Nanobody variants against UPF0250 protein CMP95_11285

The target is UPF0250 protein CMP95_11285 from Gammaproteobacteria.

Target sequence: MNNRIPLENLKIQFPCEYPIKVIGTTSPKFFMTVMQILLKYDPSLSLAKTSERMSREGKYTSITFQFFAQGEQQLKSMFAELKNCSMVRLVL

Starting nanobody, numbered sequentially rather than by an antibody scheme: QLQLVESGGGLVQAGGSLRLSCTASGSFHAIGWFRQGPGKEREFVAVIQEIIDITYYVDSVKGRFTISRDNAKNTLYLQMNSLKSEDTAVYYCAATLRPATEDFDYWGKGTRVTVSS

Co-folded model of the target and the binder:
């Protein structure tokens, strides 16, 4: 069977804007906790670069960040810290 | 259009194991498994994100289910161990081509898993 390799192996060209969606349990501290993590990796991040959405029942909150990615290691470190955050359920 | 075909569902005794497969016809940014149990809403089970190879799981399956892939076959797997009756559901493979979206746009038809006690 001829399995398609998904890409032309196009590498991400850094630096670039890399949109990130963080989904987690709704709490009073969720936004600020995630924002504080992301600011370590992208100090240019601001409220103007975020949008927030709550699930219909209010159980989950999703925040989209216009994250400025400068390299693969920066992204990997940022995603690892988010994965260790207990309020975070999924990062897309 | 990206097409996803699931297989590997069936009837299994509680405590048993089953491996689901999903063959993809093309590329994706993220791909994973969702399930819908009888009378329940569809729920996230497990996702693998392509760019950084990080996996996510719903809490109820952590330690029991493992998502993996075979790039040569463009196939996603869900290894399900220590199955419980609560795992009974139709399991769907789903994918998105875009980062930062919870809207998985491409779905398989599903494969049924029944866990008997």
């Amino acid at each position: 069977m001829n399995n398609r390799i998904p890409l032309e192996n196009l590498k991400i060209q850094f630096p670039c804007e890399y949109p990130i969606k963080v989904i987690g349990t709704t709490s009073p501290k969720f936004f600020m906790t995630v924002m504080q993590i992301l600011l370590k990796y992208d100090p240019s991040l601001s409220l103007a670069k975020t949008s927030e959405r709550m699930s219909r029942e209010g159980k989950y909150t999703s925040i989209t960040f216009q994250f400025f990615a400068q390299g693969e290691q920066q992204l990997k470190s940022m995603f690892a810290e988010l994965k260790n955050c207990s309020m975070v359920r999924l990062v897309l | 259009q990206l097409q996803l075909v699931e297989s590997g569902g069936g009837l299994v005794q509680a405590g048993g194991s089953l491996r689901l497969s999903c063959t993809a016809s093309g590329s994706f940014h993220a791909i994973g498994w969702f399930r819908q149990g009888p009378g329940k809403e569809r729920e996230f089970v497990a996702v693998i994100q392509e760019i950084i190879d990080i996996t996510y799981y719903v809490d109820s399956v952590k330690g029991r289910f493992t998502i993996s892939r075979d790039n040569a076959k463009n196939t996603l797997y869900l290894q399900m161990n220590s199955l419980k009756s609560e795992d009974t559901a139709v399991y769907y493979c789903a994918a998105t081509l875009r980062p930062a979206t919870e809207d998985f746009d491409y779905w398989g038809k599903g494969t049924r898993v029944t866990v008997s006690s």

None of these binders has been made or tested; all structures and binding effects are predictions.

Round 1 makes P99L in CDR3 of the starting design, which has no reliable placement on the target and so no contacts to read. Computed against the start, the substitution is negative for binding. The variant cannot be placed either, leaving the loss unexplained. P99 stays.

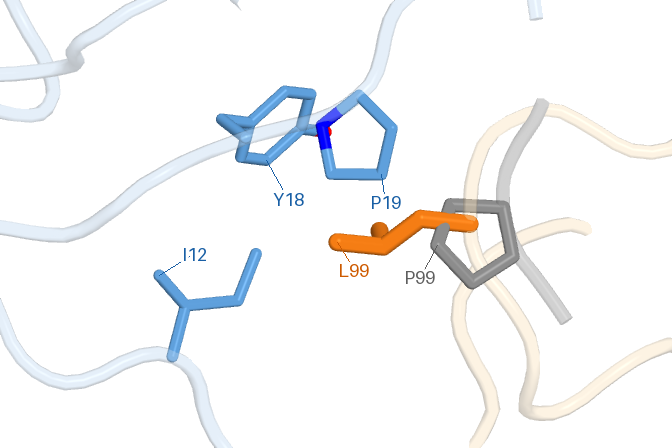
P99L near target I12, Y18 and P19, with the old side chain gray, the new one orange and target residues blue. In every panel, a dashed line is a polar contact in that particular model; some don't hold up in repeat predictions, and the text doesn't count them.

Round 2 makes I52G in CDR2, again with no known contacts for the old residue. The variant's predicted affinity is far higher than that of the start. The nanobody now takes a definite position, with G52 just grazing target K76. Glycine offers almost no contact, so the benefit probably comes from removing an obstructing side chain or letting the loop bend differently. I52G is carried forward.

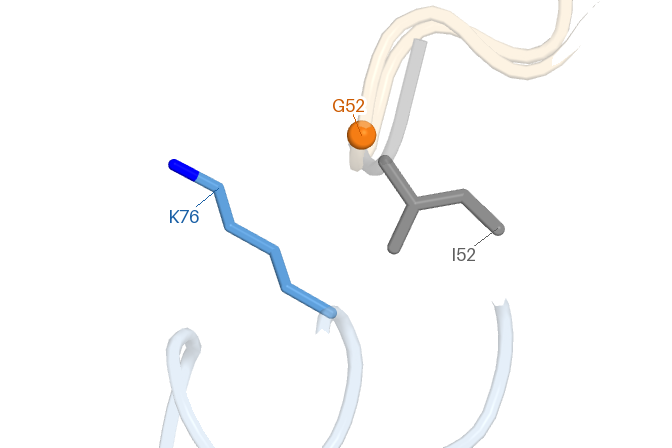
I52G beside target K76, with the old binder laid onto the new pose.

Round 3 pairs S27V in CDR1 with I54W in CDR2. The serine rests against target L10, the isoleucine against target K83. Introduced into the best design so far, the pair produces a large loss in modelled binding. V27 only brushes L10, while W54 spreads over target F79, A80 and K83, and binder H29 reaches target L92. Broader contact is evidently not enough, though either substitution could be responsible. Both are dropped.

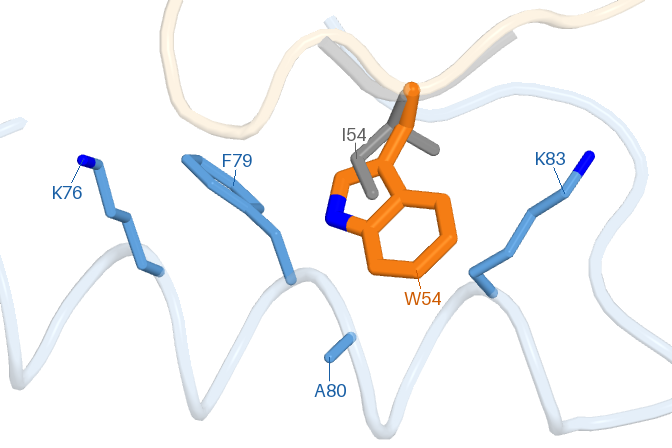
I54W with target K76, F79, A80 and K83.

Round 4 tries P99V, where the proline now lies against target Y18 and P19. Think of it as a predicted downgrade to binding. Valine keeps both neighbors and adds contact and backbone hydrogen bonds with target N3. The contacts do not explain the loss; perhaps proline's ring holds CDR3 in a useful shape. P99 stays.

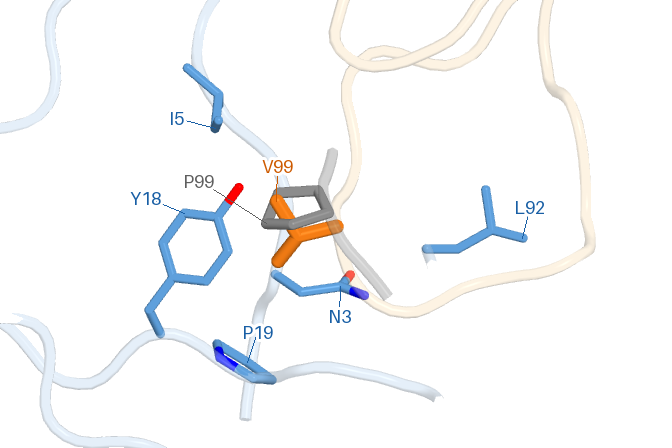
P99V with target N3, I5, Y18, P19 and L92.

Round 5 makes Q49M in CDR2, where the glutamine leans on target F79. Owing to this substitution, the modelled complex strengthens. Methionine touches target F79, V91 and L92, and binder H29 also gains contact with L92. A flexible nonpolar chain likely suits this hydrophobic patch better than a polar amide does. Q49M is carried forward.

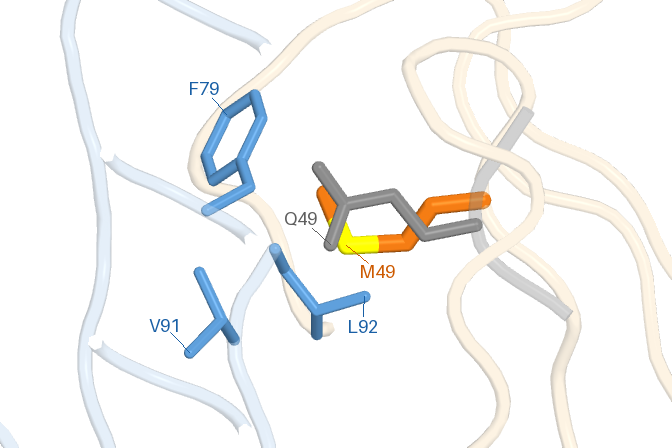
Q49M with target F79, V91 and L92.

Round 6 applies P99L to the updated design, whose proline still meets target Y18 and P19. Computed against the best design so far, it is strongly negative for binding. Leucine touches the same residues, but the nanobody shifts and two hydrogen bonds disappear: binder H29 to target Y18, and the backbone link from binder A100 to target L92. Accommodating leucine seems to pull these partners out of alignment. P99 stays.

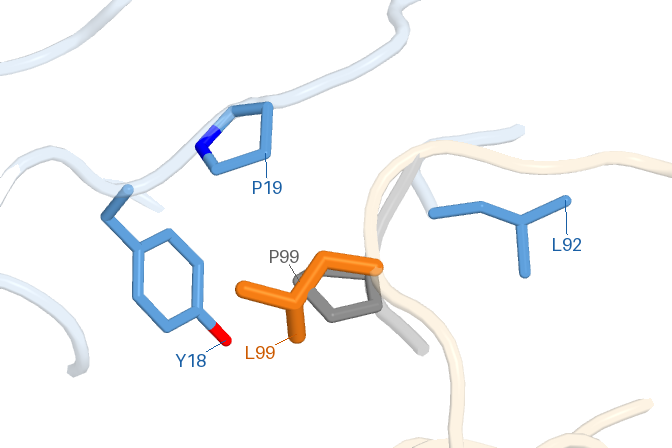
P99L with target Y18, P19 and L92.

Round 7 tries L97T in CDR3, where the leucine grazes target L10. The variant's predicted affinity is about the same as that of the best design so far. Threonine sits more firmly against L10, and binder E102 forms a salt bridge with target K21, but neither brings an evident net benefit. L97 stays.

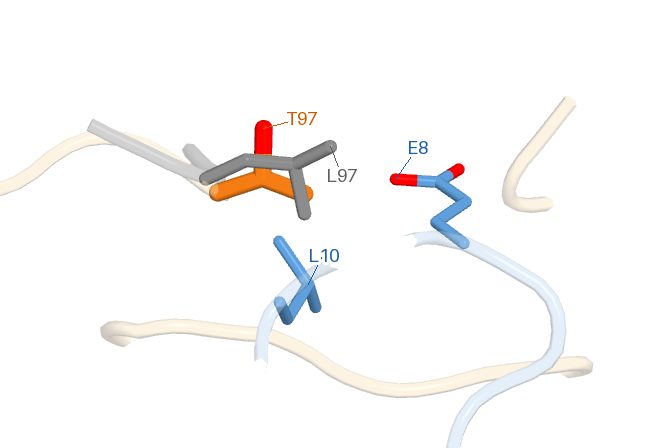
L97T with target E8 and L10.

Round 8 makes A100I in CDR3. The alanine nestles against target P19, I20 and K21, and its backbone hydrogen-bonds to that of target L92. Introduced into the best design so far, A100I produces a large loss in predicted binding. The nanobody no longer has a reliable placement. The likely reason is that a branched, larger side chain cannot fit where the backbones approach so closely. A100 stays.

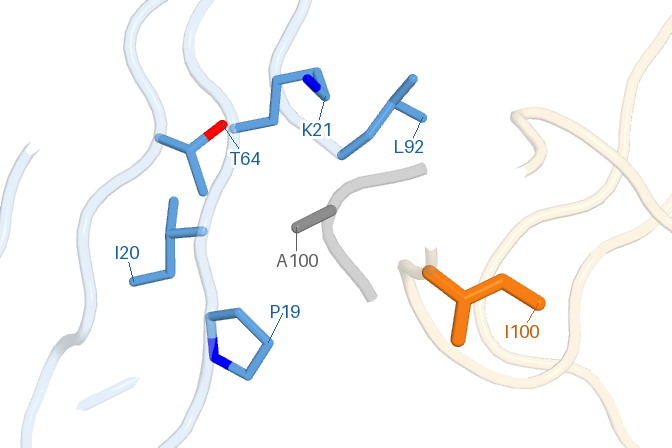
A100I laid onto the earlier design's pose, with target P19, I20, K21, T64 and L92.

Round 9 tries P99H, replacing the proline beside target Y18 and P19. Think of it as roughly neutral for computed binding. Histidine keeps both contacts, so proline's rigidity is not indispensable. A compact ring may fit against these two cyclic side chains better than branched valine or leucine does. P99 stays.

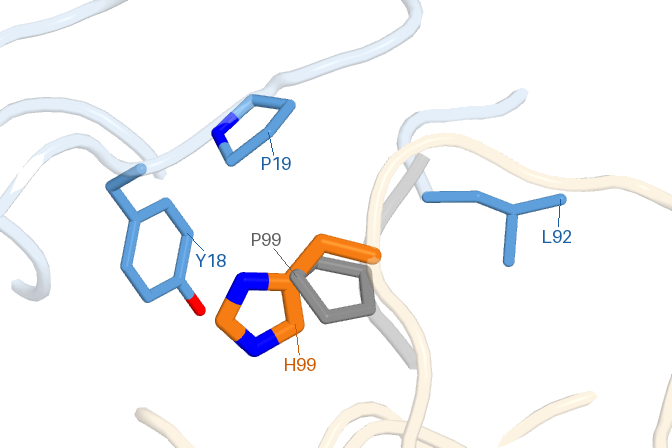
P99H with target Y18, P19 and L92.

Round 10 makes F104P in CDR3, where the phenylalanine lies against target L92. Owing to F104P, the modelled complex weakens. Proline makes no lasting target contact, binder M49 loses L92, and binder E102 leaves target I23 while gaining the salt bridge to target K21. Reduced hydrophobic cover around L92 is a plausible cause, and proline may also distort the loop. F104 stays.

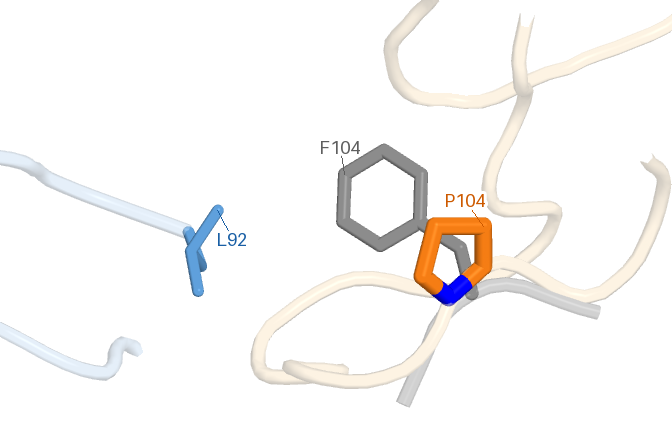
F104P with target L92.

Round 11 combines M49L in CDR2 with T101S in CDR3. The methionine contacts target F79, V91 and L92; the threonine skims target K21 and L92. Computed against the best design so far, the pair is essentially flat for binding. L49 keeps F79 and V91 but not L92, S101 skims only L92, and binder E102 forms its salt bridge to K21. Both substitutions may be mild, or their effects may cancel. The pair is not kept.

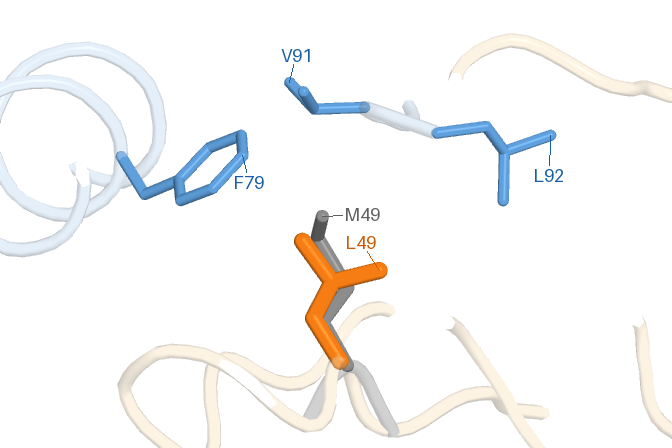
M49L with target F79, V91 and L92.

Round 12 combines S27R and G52A. The serine rests on target L10, and the glycine grazes target K76. The variant's expected affinity is far lower than that of the best design so far. R27 only brushes target E8 and L10, and A52 has no persistent contact, although binder E102 again pairs with target K21. Arginine may be too large, or CDR2 may need glycine's freedom; this round cannot separate the two. Both are dropped.

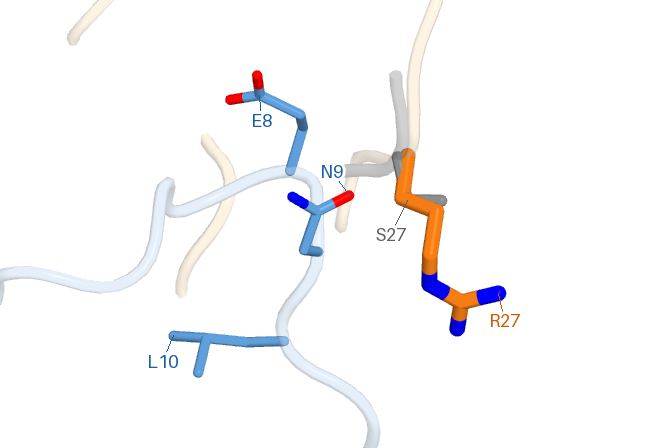
S27R with target E8, N9 and L10.

Round 13 makes F28L in CDR1 and L97F in CDR3, where both old residues lightly touch target L10. Introduced into the best design so far, the pair produces little net change in predicted binding. L28 has no stable contact, while F97 settles against target L7. One nonpolar contact may be making up for another. Neither substitution is kept.

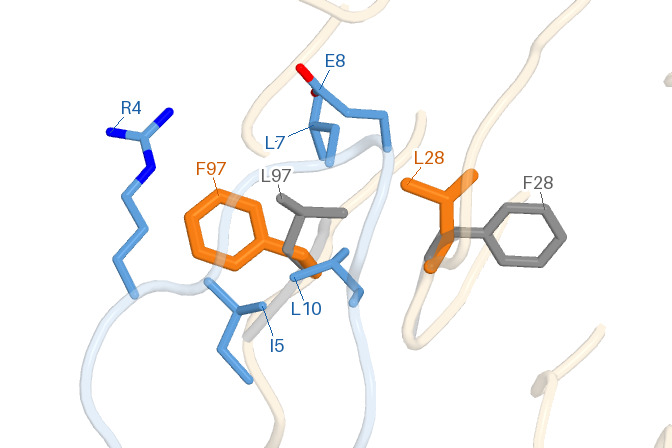
L97F and F28L with target R4, I5, L7, E8 and L10.

Round 14 pairs I51R in CDR2 with Y106V in CDR3. The isoleucine sits among target Y18, L75, K76 and F79; the tyrosine skims target R4 and I5. Owing to the pair, the modelled complex weakens sharply. The nanobody docks differently, with R51 against target L39 and hydrogen-bonded to the backbone of target P43 and L45, while V106 has no regular partner. A charge probably suits the isoleucine's largely nonpolar site poorly, though Y106V may contribute. Both are dropped.

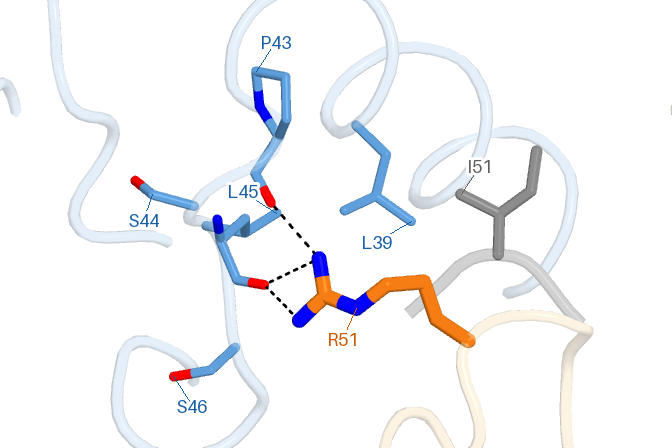
I51R with target L39, P43, S44, L45 and S46, the old binder laid onto the new pose.

Round 15 combines E50A in CDR2 with T101S. The glutamate has no lasting target contact, and the threonine skims target K21 and L92. Think of the pair as a predicted upgrade to binding. A50 touches target N9 and hydrogen-bonds to it through its own backbone, while S101 brushes L92. Binder A24 now meets target L7, and binder G26 gains backbone hydrogen bonds with target I5 and P6. Removing glutamate's bulk and charge may let the target's N-terminal loop settle closer, but neither substitution is tested alone. Both are carried forward.

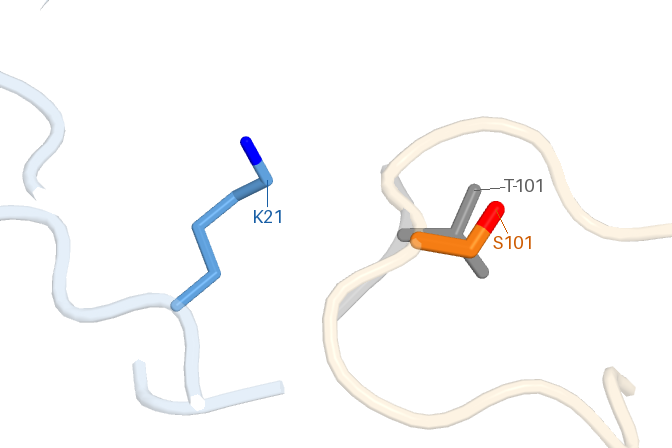
T101S with target K21.

Round 16 makes G26K in CDR1 and V47Y just before CDR2. The glycine forms backbone hydrogen bonds with target I5, P6 and E8; the valine grazes target L90. Computed against the best design so far, the pair is strongly negative for binding. Y47 contacts target L90 and L92 and hydrogen-bonds to the backbone of target V91, and binder E102 also reaches L92. However, K26 only brushes E8, binder S27 loses its hydrogen bond to E8, and binder A24 and F28 lose target L7. Releasing the N-terminal loop likely outweighs the additions, though each substitution's share is unknown. Both are dropped.

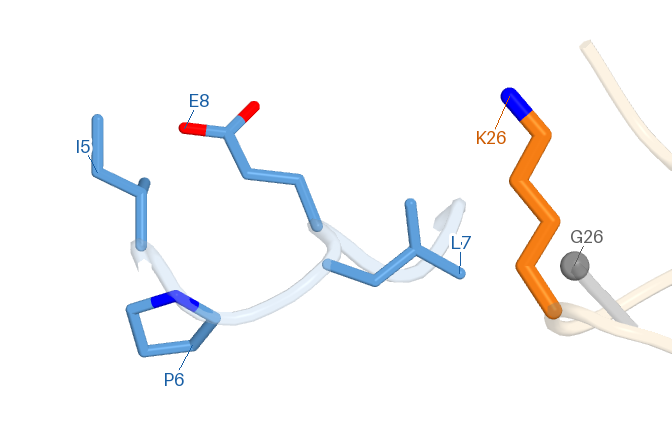
G26K with target I5, P6, L7 and E8.

The best design overall comes from round 15. It carries Q49M, E50A, I52G and T101S, and is predicted to bind far better than the start.

Final sequence: QLQLVESGGGLVQAGGSLRLSCTASGSFHAIGWFRQGPGKEREFVAVIMAIGDITYYVDSVKGRFTISRDNAKNTLYLQMNSLKSEDTAVYYCAATLRPASEDFDYWGKGTRVTVSS

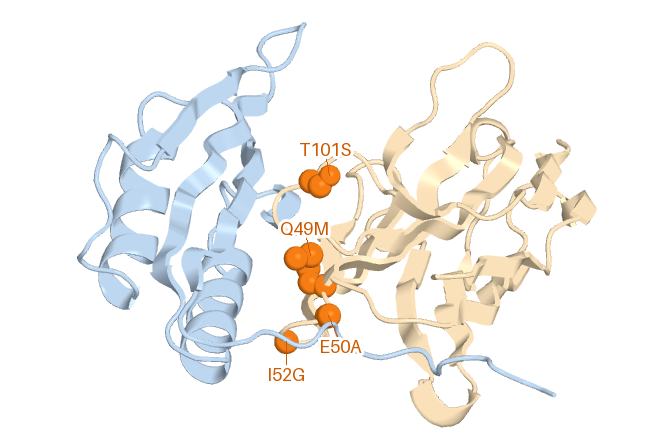
The final complex, target pale blue and binder pale orange, with side chains that differ from the start as orange spheres.

The predictions favor nonpolar side chains over the target's helix and last strand. Binder I51 and I54 meet target F79, M49 covers target V91 and L92, and the binder's aromatic F44, Y56 and F104 line target L90 to L92. Glycine is favored at binder position 52.

Along the target strand from Y18 to I23, they favor a ring at binder position 99, proline or histidine, and a small alanine at 100. Binder H29 hydrogen-bonds to target Y18. Binder E102 forms salt bridges with target K21 and R53, and binder D59 with target R89, though gaining the K21 bridge does not reliably improve predicted binding. The target's N-terminal loop is held largely through the backbones of binder G26, F28 and A50, with small residues at 24, 26, 27 and 50 apparently leaving it room.

The predictions argue against valine or leucine at binder position 99, isoleucine at 100 and proline at 104. Less certainly, because these substitutions come in pairs, they disfavor a charge at 51 and added bulk at 26, 27, 52 or 54.